# Variants of a minibinder against *Bacillus cereus* phosphopantetheine adenylyltransferase

The target was phosphopantetheine adenylyltransferase from *Bacillus cereus*.

Target sequence: MTSIAISSGSFDPITLGHLDIIKRGAKVFDEVYVVVLNNSSKKPFFSVEERLDLIREATKDIPNVKVDSHSGLLVEYAKMRNANAILRGLRAVSDFEYEMQITSMNRKLDENIETFFIMTNNQYSFLSSSIVKEVARYGGSVVDLVPPVVERALKEKFQTPLK

Starting binder sequence: SKMRAVKQLIEKYVKESDVDIFVLPTRKDGRDYLIFGIPTDDEDIFNVYVYEIDEEGNYKEKKFIYDKKTKKLKEVQ

The predicted pose of the binder on its target:
């Protein structure tokens, strides 16, 4: 009877756009697992442990959110947790055909997994981890783009002692 | 076409709302459905709109009320 959803991604780092999706999912499902997917083919900006810590701090006040990492297929993780839903943000209607390809693949791998799309709030429609990192790299403020813990972590990452 | 109808329905709800909109594309018993979940002022109650869409892009709508607390879905009209 427990409804369990998974919100997955690289979260490198988590943004307010991601957090908005997680909060909205947490209002509907009994539990939400926020899962860092460990893609070994890309070099992440934050380590897996750093990303997990940032997400835990950003979601500490949401009691039905749990944070984890996974290497491998998302549907495998869903089976381990007896989860029946994958949460995905949808920034634009034009992306829907692309997102349906992913949904169809997951359904072929496990027919009991449904994908729930949550339309991104207009204020976050432009927001991605890549944009956040570019703004921070050039000294721009990310205060309205990321949780405070992430803002501090970005400042630390871009500080370069010349010694 | 089916995809054109899907896009039109999503655009309808996105244009009308700055609020949480859940979209569930699903397939059951060989039929394709597009389901919209929209919260109400009551945090436990959602308006649910179910569209069964055929290959030509024609669709039928049914409206439900979903109670998150009891997990019950009740058809309206």
């Amino acid at each position: 009877m427990t409804s369990i959803a998974i919100s997955s991604g690289s979260f490198d780092p988590i943004t307010l756009g991601h957090l908005d999706i997680i909060k909205r999912g947490a209002k509907v499902f009994d539990e939400v697992y926020v899962v860092v997917l460990n893609n070994s083919s890309k070099k992440p900006f934050f380590s897996v442990e750093e990303r997990l810590d940032l997400i835990r701090e950003a979601t500490k006040d949401i009691p039905n959110v749990k944070v984890d990492s996974h290497s491998g297929l998302l549907v495998e993780y869903a089976k381990m947790r007896n989860a029946n839903a994958i949460l995905r943000g949808l920034r634009a209607v034009s992306d829907f055909e692309y997102e349906m390809q992913i949904t169809s693949m997951n359904r072929k791998l496990d027919e009991n997994i449904e994908t729930f799309f949550i339309m991104t709030n207009n204020q976050y429609s432009f927001l991605s981890s890549s944009i956040v990192k570019e703004v921070a790299r050039y000294g721009g403020s990310v205060v309205d783009l990321v949780p405070p813990v992430v803002e501090r972590a970005l400042k630390e990452k871009f500080q370069t002692p010349l010694k | 076409s089916k995809m054109r109808a899907v896009k039109q329905l999503i655009e309808k709800y996105v244009k009308e709302s700055d609020v949480d909109i859940f979209v569930l594309p699903t397939r059951k018993d060989g039929r394709d459905y597009l389901i919209f979940g929209i919260p109400t002022d009551d945090e436990d109650i959602f308006n649910v709109y179910v569209y069964e869409i055929d290959e030509e892009g024609n669709y039928k709508e049914k409206k439900f009320i979903y109670d998150k607390k009891t997990k019950k879905l009740k058809e309206v009209q």

All structures and binding outcomes described here were computed, and none came from measurement.

## The first strand and the loop before it

The first variant changed Phe22 to Tyr in the binder's first strand, where the ring lay against target Arg24, Val28 and Ile118. The edit was predicted to be neutral and was not kept. Tyrosine retained those contacts and hydrogen-bonded to the backbone of target Arg24, suggesting that the shared ring mattered more than the hydroxyl.

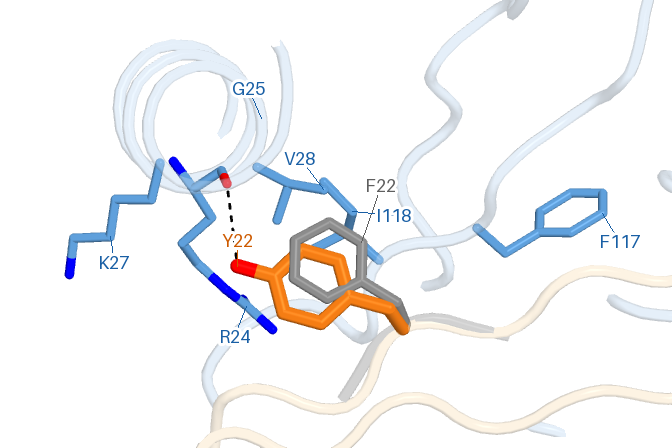
Phe22 to Tyr, with the old side chain in gray, the new one in orange and target residues, including Arg24, Val28 and Ile118, in blue. Here and below, any dashes link polar atoms that lie close in one sampled model; the description keeps to bonds found in a majority of the models.

In the preceding binder loop, Val19 to Glu replaced a residue that only grazed target Arg24. This too was predicted to be neutral, and the starting design stood. Glu19 made a backbone hydrogen bond to target Arg24, but the one between binder Ile21 and target Met119 disappeared, so gains and losses may have canceled.

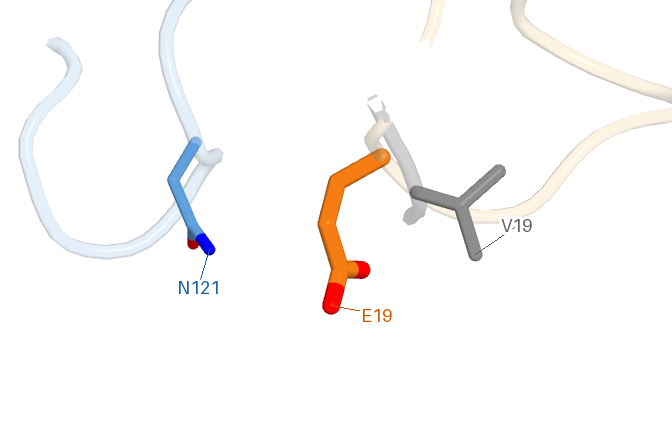
Val19 to Glu, shown with target Asn121.

Val23 to Ile altered a first-strand residue that paired with the backbone of target Phe117 and rested against target Met119. The edit was computed to be strongly favorable, giving a new best design so far. Isoleucine kept both interactions, while a few neighboring contacts were lost. Its extra methyl group may have filled this hydrophobic site better, although the contacts alone did not explain so large a gain.

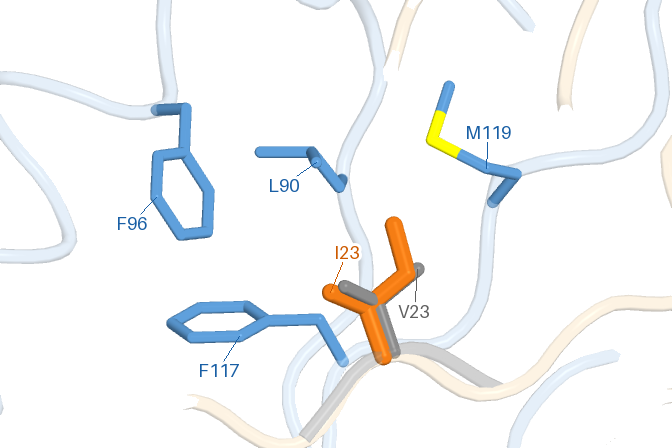
Val23 to Ile among target Leu90, Phe96, Phe117 and Met119.

## The helix, loops and sheet

On the Ile23 background, Val14 to Met in the binder's helix was combined with Thr26 to Lys in its first strand. Val14 had touched target Met119, and Thr26 had hydrogen-bonded to target Glu114. The pair was predicted to be strongly deleterious and was discarded. The binder could no longer be placed reliably. Crowding by methionine or loss of the threonine hydroxyl could have contributed, but neither edit was tested alone.

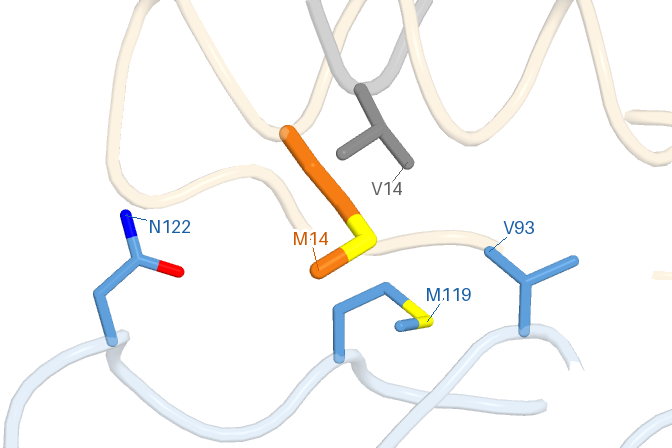
Val14 to Met near target Val93, Met119 and Asn122.

The next variant joined Val19 to Gly with Tyr49 to Lys. In the best design so far, Val19 made a backbone hydrogen bond to target Arg24 and touched target Asn121, whereas Tyr49, in the binder's third strand, had no consistent target partner. Together the edits were computed to be highly unfavorable, and neither was retained. The modelled pose was too uncertain to show which contacts had changed.

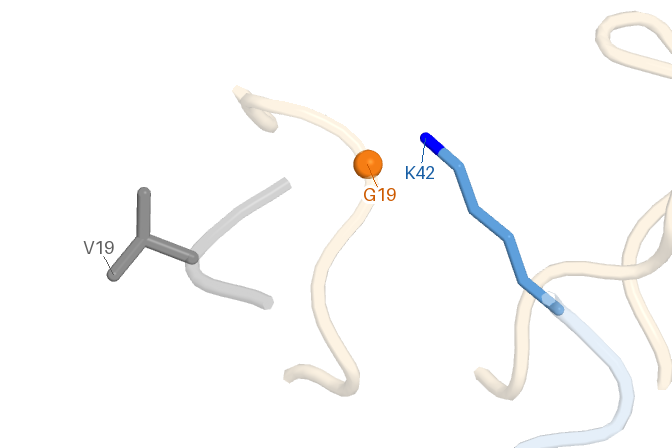
Val19 to Gly with target Lys42, the earlier binder superimposed on the new pose.

Val19 to Gly was then made alone, removing the side chain beside target Asn121. It was predicted to be strongly deleterious, so valine stayed. Again no dependable pose emerged, showing that the Tyr49 edit was not needed for the damage. Since glutamate had been tolerated here in the starting design, glycine may have made the loop too flexible.

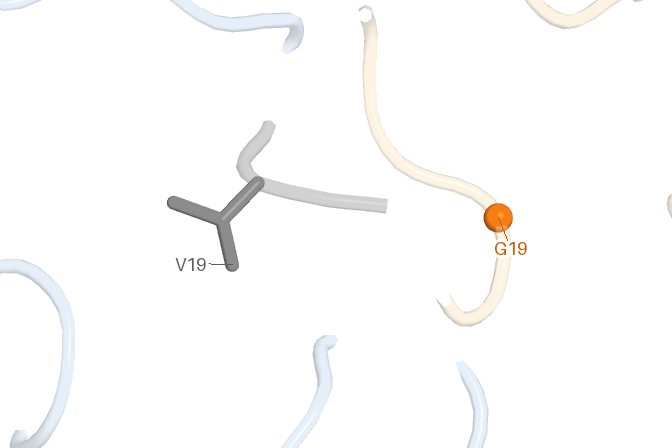
Val19 to Gly, with the earlier binder overlaid on the new pose.

Ile10 to Leu and Val19 to Phe were introduced together. Ile10 faced target Val93 and Phe96 from the binder's helix, and Val19 contacted target Arg24 and Asn121. Computed to be favorable, this variant became the best design so far. Leu10 kept the same partners, while Phe19 retained the backbone hydrogen bond and lay against target Met119 and Asn122. Binder Ile21 also regained its backbone pairing with target Met119. The aromatic ring plausibly anchored the loop, though this comparison could not separate the edits.

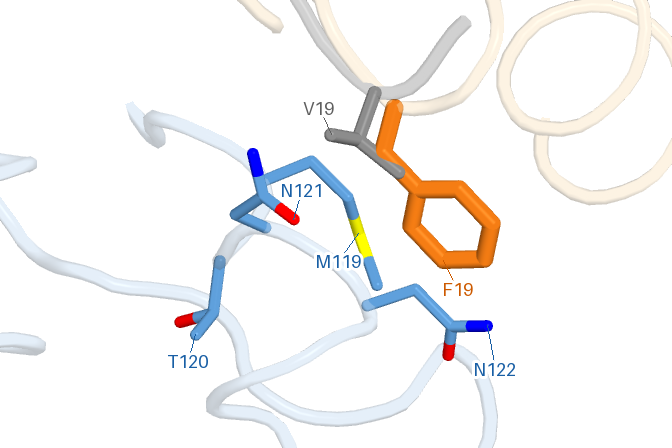
Val19 to Phe beside target Met119, Thr120, Asn121 and Asn122.

Glu43 to Pro affected a binder loop residue with no lasting target contact. The result was computed to be highly unfavorable, and glutamate was retained. No reliable complex was available to explain it. Proline restricts backbone geometry and lacks an amide hydrogen, so it may have disturbed the binder's own fold.

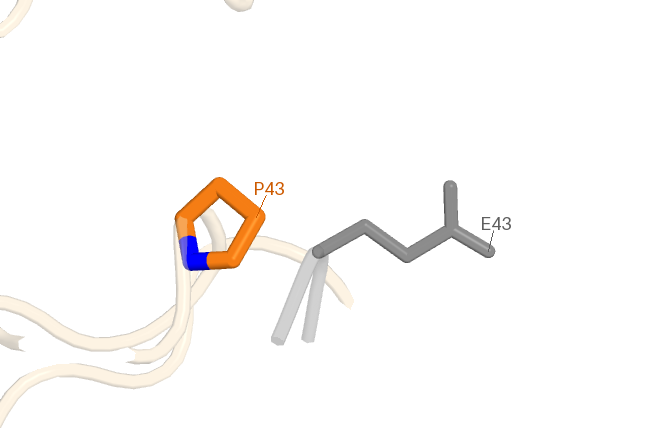
Glu43 to Pro, with the earlier binder superimposed on the new pose.

In the binder's third strand, Phe46 to Met replaced a ring that sat against target Val28. The edit was predicted to be deleterious and was dropped. Methionine only brushed that valine, suggesting that a flexible chain covered it less well than a broad, rigid ring.

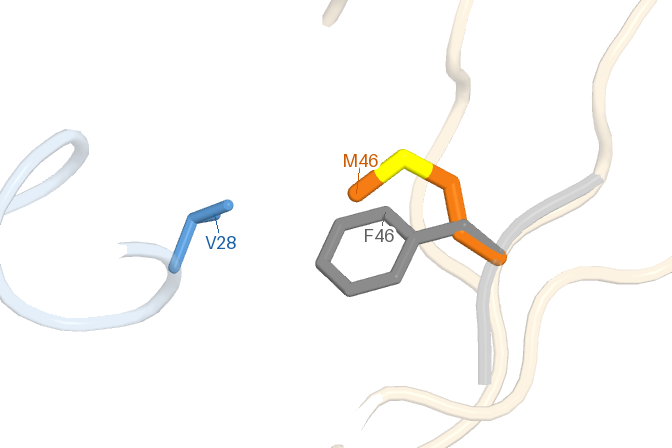
Phe46 to Met opposite target Val28.

Phe19 to Glu exchanged the loop residue that touched target Met119 and Asn122 and hydrogen-bonded to target Arg24. This was computed to be unfavorable, leaving Phe19 in place. Glutamate held no steady contact, and binder Ile21 lost both its packing and its backbone bond with target Met119. Glutamate had earlier matched valine but now fell short of phenylalanine, consistent with the ring supplying packing that neither could.

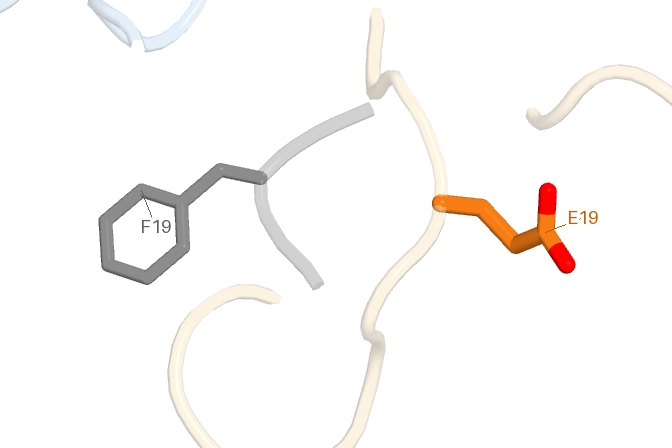
Phe19 to Glu, with the earlier binder overlaid on the new pose.

## The helix face and the far end of the first strand

Glu11 to Met changed a binder helix residue that leaned on target Val93. The substitution was predicted to be deleterious and was not adopted. Methionine touched the same valine, so the contacts offered no explanation. A partly exposed position may simply have suited a charged side chain better.

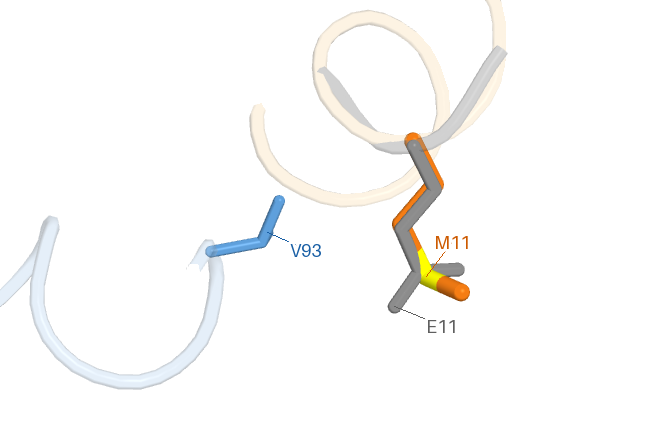
Glu11 to Met next to target Val93.

Also in the helix, Leu10 to Ile was paired with Val14 to Ala. Leu10 had contacted target Val93 and Phe96, and Val14 target Met119. The combination was predicted to be neutral, and the best design so far was unchanged. Both new residues kept those partners. Unless the edits offset each other, this suggested some tolerance at both positions and pointed to Phe19 as the likelier source of the earlier joint gain.

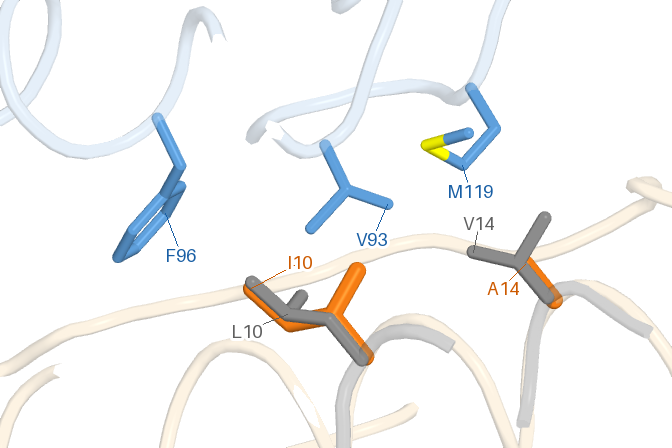
Leu10 to Ile and Val14 to Ala, with target Val93, Phe96 and Met119.

Leu24 to Thr and Arg27 to Glu both lay in the binder's first strand. Leu24 had rested on target Glu114 and Phe116, while Arg27 scarcely reached target Arg107. The variant was computed to be unfavorable and was set aside. Glu27 formed a salt bridge and a backbone hydrogen bond with target Arg107, but Thr24 only skimmed target Glu114, Thr115 and Phe116. Lost nonpolar packing may have outweighed the new charge pair, although neither edit was isolated.

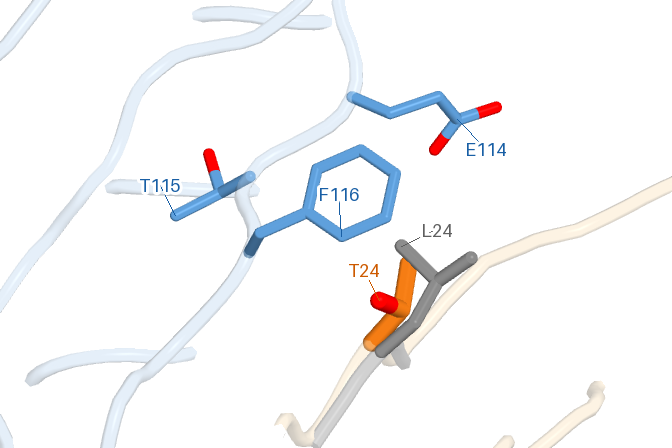
Leu24 to Thr against target Glu114, Thr115 and Phe116.

Lys7 to Leu replaced a binder helix residue that formed a salt bridge with target Glu97. The edit was predicted to be beneficial and was carried forward. Leucine gave up the salt bridge and made only glancing contact with target Val93 and Phe96, so the contacts did not account for the gain. An exposed salt bridge often contributes little, and leucine may have better suited the helix or its nonpolar surroundings.

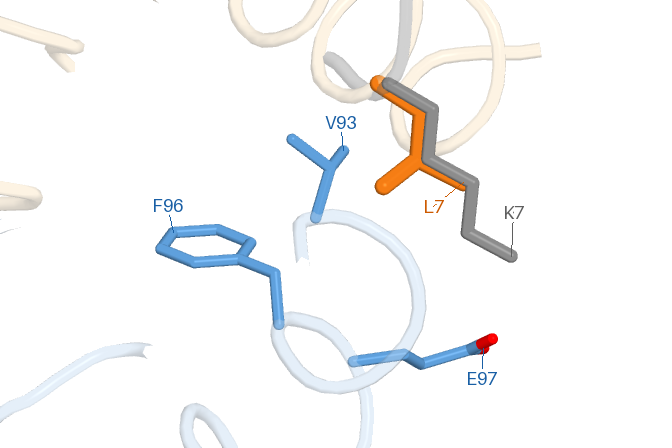
Lys7 to Leu near target Val93, Phe96 and Glu97.

With Leu7 in place, Glu11 to Met was combined with Leu24 to Ile. Glu11 had touched target Val93, and Leu24 target Glu114 and Phe116. The pair was predicted to be deleterious, and neither edit was kept. Met11 still met target Val93, but Ile24 retained only target Phe116, and binder Asp20 lost its salt bridge to target Arg24. Because Met11 had been unfavorable alone, the effect of isoleucine remained unclear.

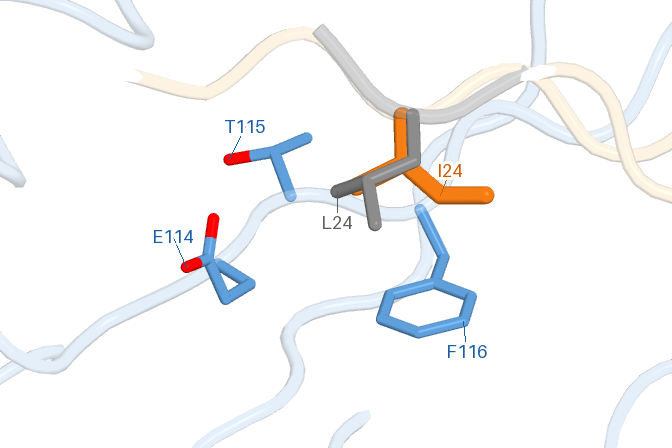
Leu24 to Ile beside target Glu114, Thr115 and Phe116.

Val14 to Ile in the helix accompanied Arg27 to Tyr in the first strand. Val14 had contacted target Val93 and Met119, whereas Arg27 had no persistent target partner. This variant was computed to be unfavorable and was rejected. Ile14 kept only target Met119, Tyr27 found no steady partner, and binder Met3 lost contact with target Glu97. The larger residue at position 14 may have shifted the helix, but an effect of tyrosine could not be excluded.

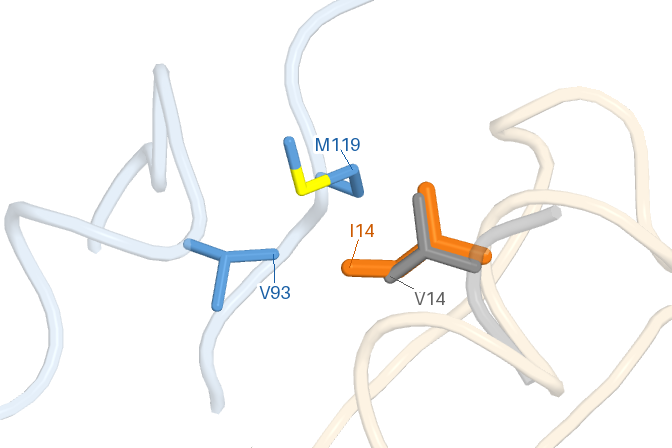
Val14 to Ile with target Val93 and Met119.

## The whole interface

The best design overall carried Lys7 to Leu, Ile10 to Leu, Val19 to Phe and Val23 to Ile. It was computed to be far more favorable than the start, and its interface was predicted with confidence.

Final binder sequence: SKMRAVLQLLEKYVKESDFDIFILPTRKDGRDYLIFGIPTDDEDIFNVYVYEIDEEGNYKEKKFIYDKKTKKLKEVQ

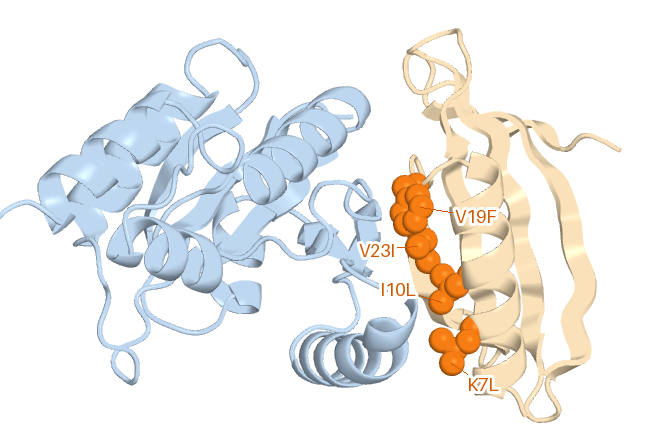
The final complex, with the target in pale blue, the binder in pale orange and side chains that differ from the start as orange spheres.

The predictions favored a binder strand that paired with the target's backbone, through binder Ile21 to target Met119 and binder Ile23 to target Phe117, with isoleucine much preferred to valine at position 23. Aromatic rings suited binder position 19 beside target Met119 and Asn122, position 22 over target Arg24, Val28 and Ile118, and position 46 against target Val28. On the binder's helix, aliphatic residues at positions 10 and 14 covered target Val93, Phe96 and Met119, with leucine preferred to lysine at 7 and glutamate to methionine at 11.

Binder Leu24, against target Glu114 and Phe116, and Thr26, bonded to target Glu114, appeared worth keeping, though they were changed only in pairs of edits. Binder Pro25 against target Phe96, Met100 and Phe117, and the salt bridges from binder Asp20 and Lys71 to target Arg24 and Asp30, also formed part of the interface but were never varied. The predictions argued against glycine at binder position 19, proline at 43, and giving up established nonpolar packing in exchange for added charge.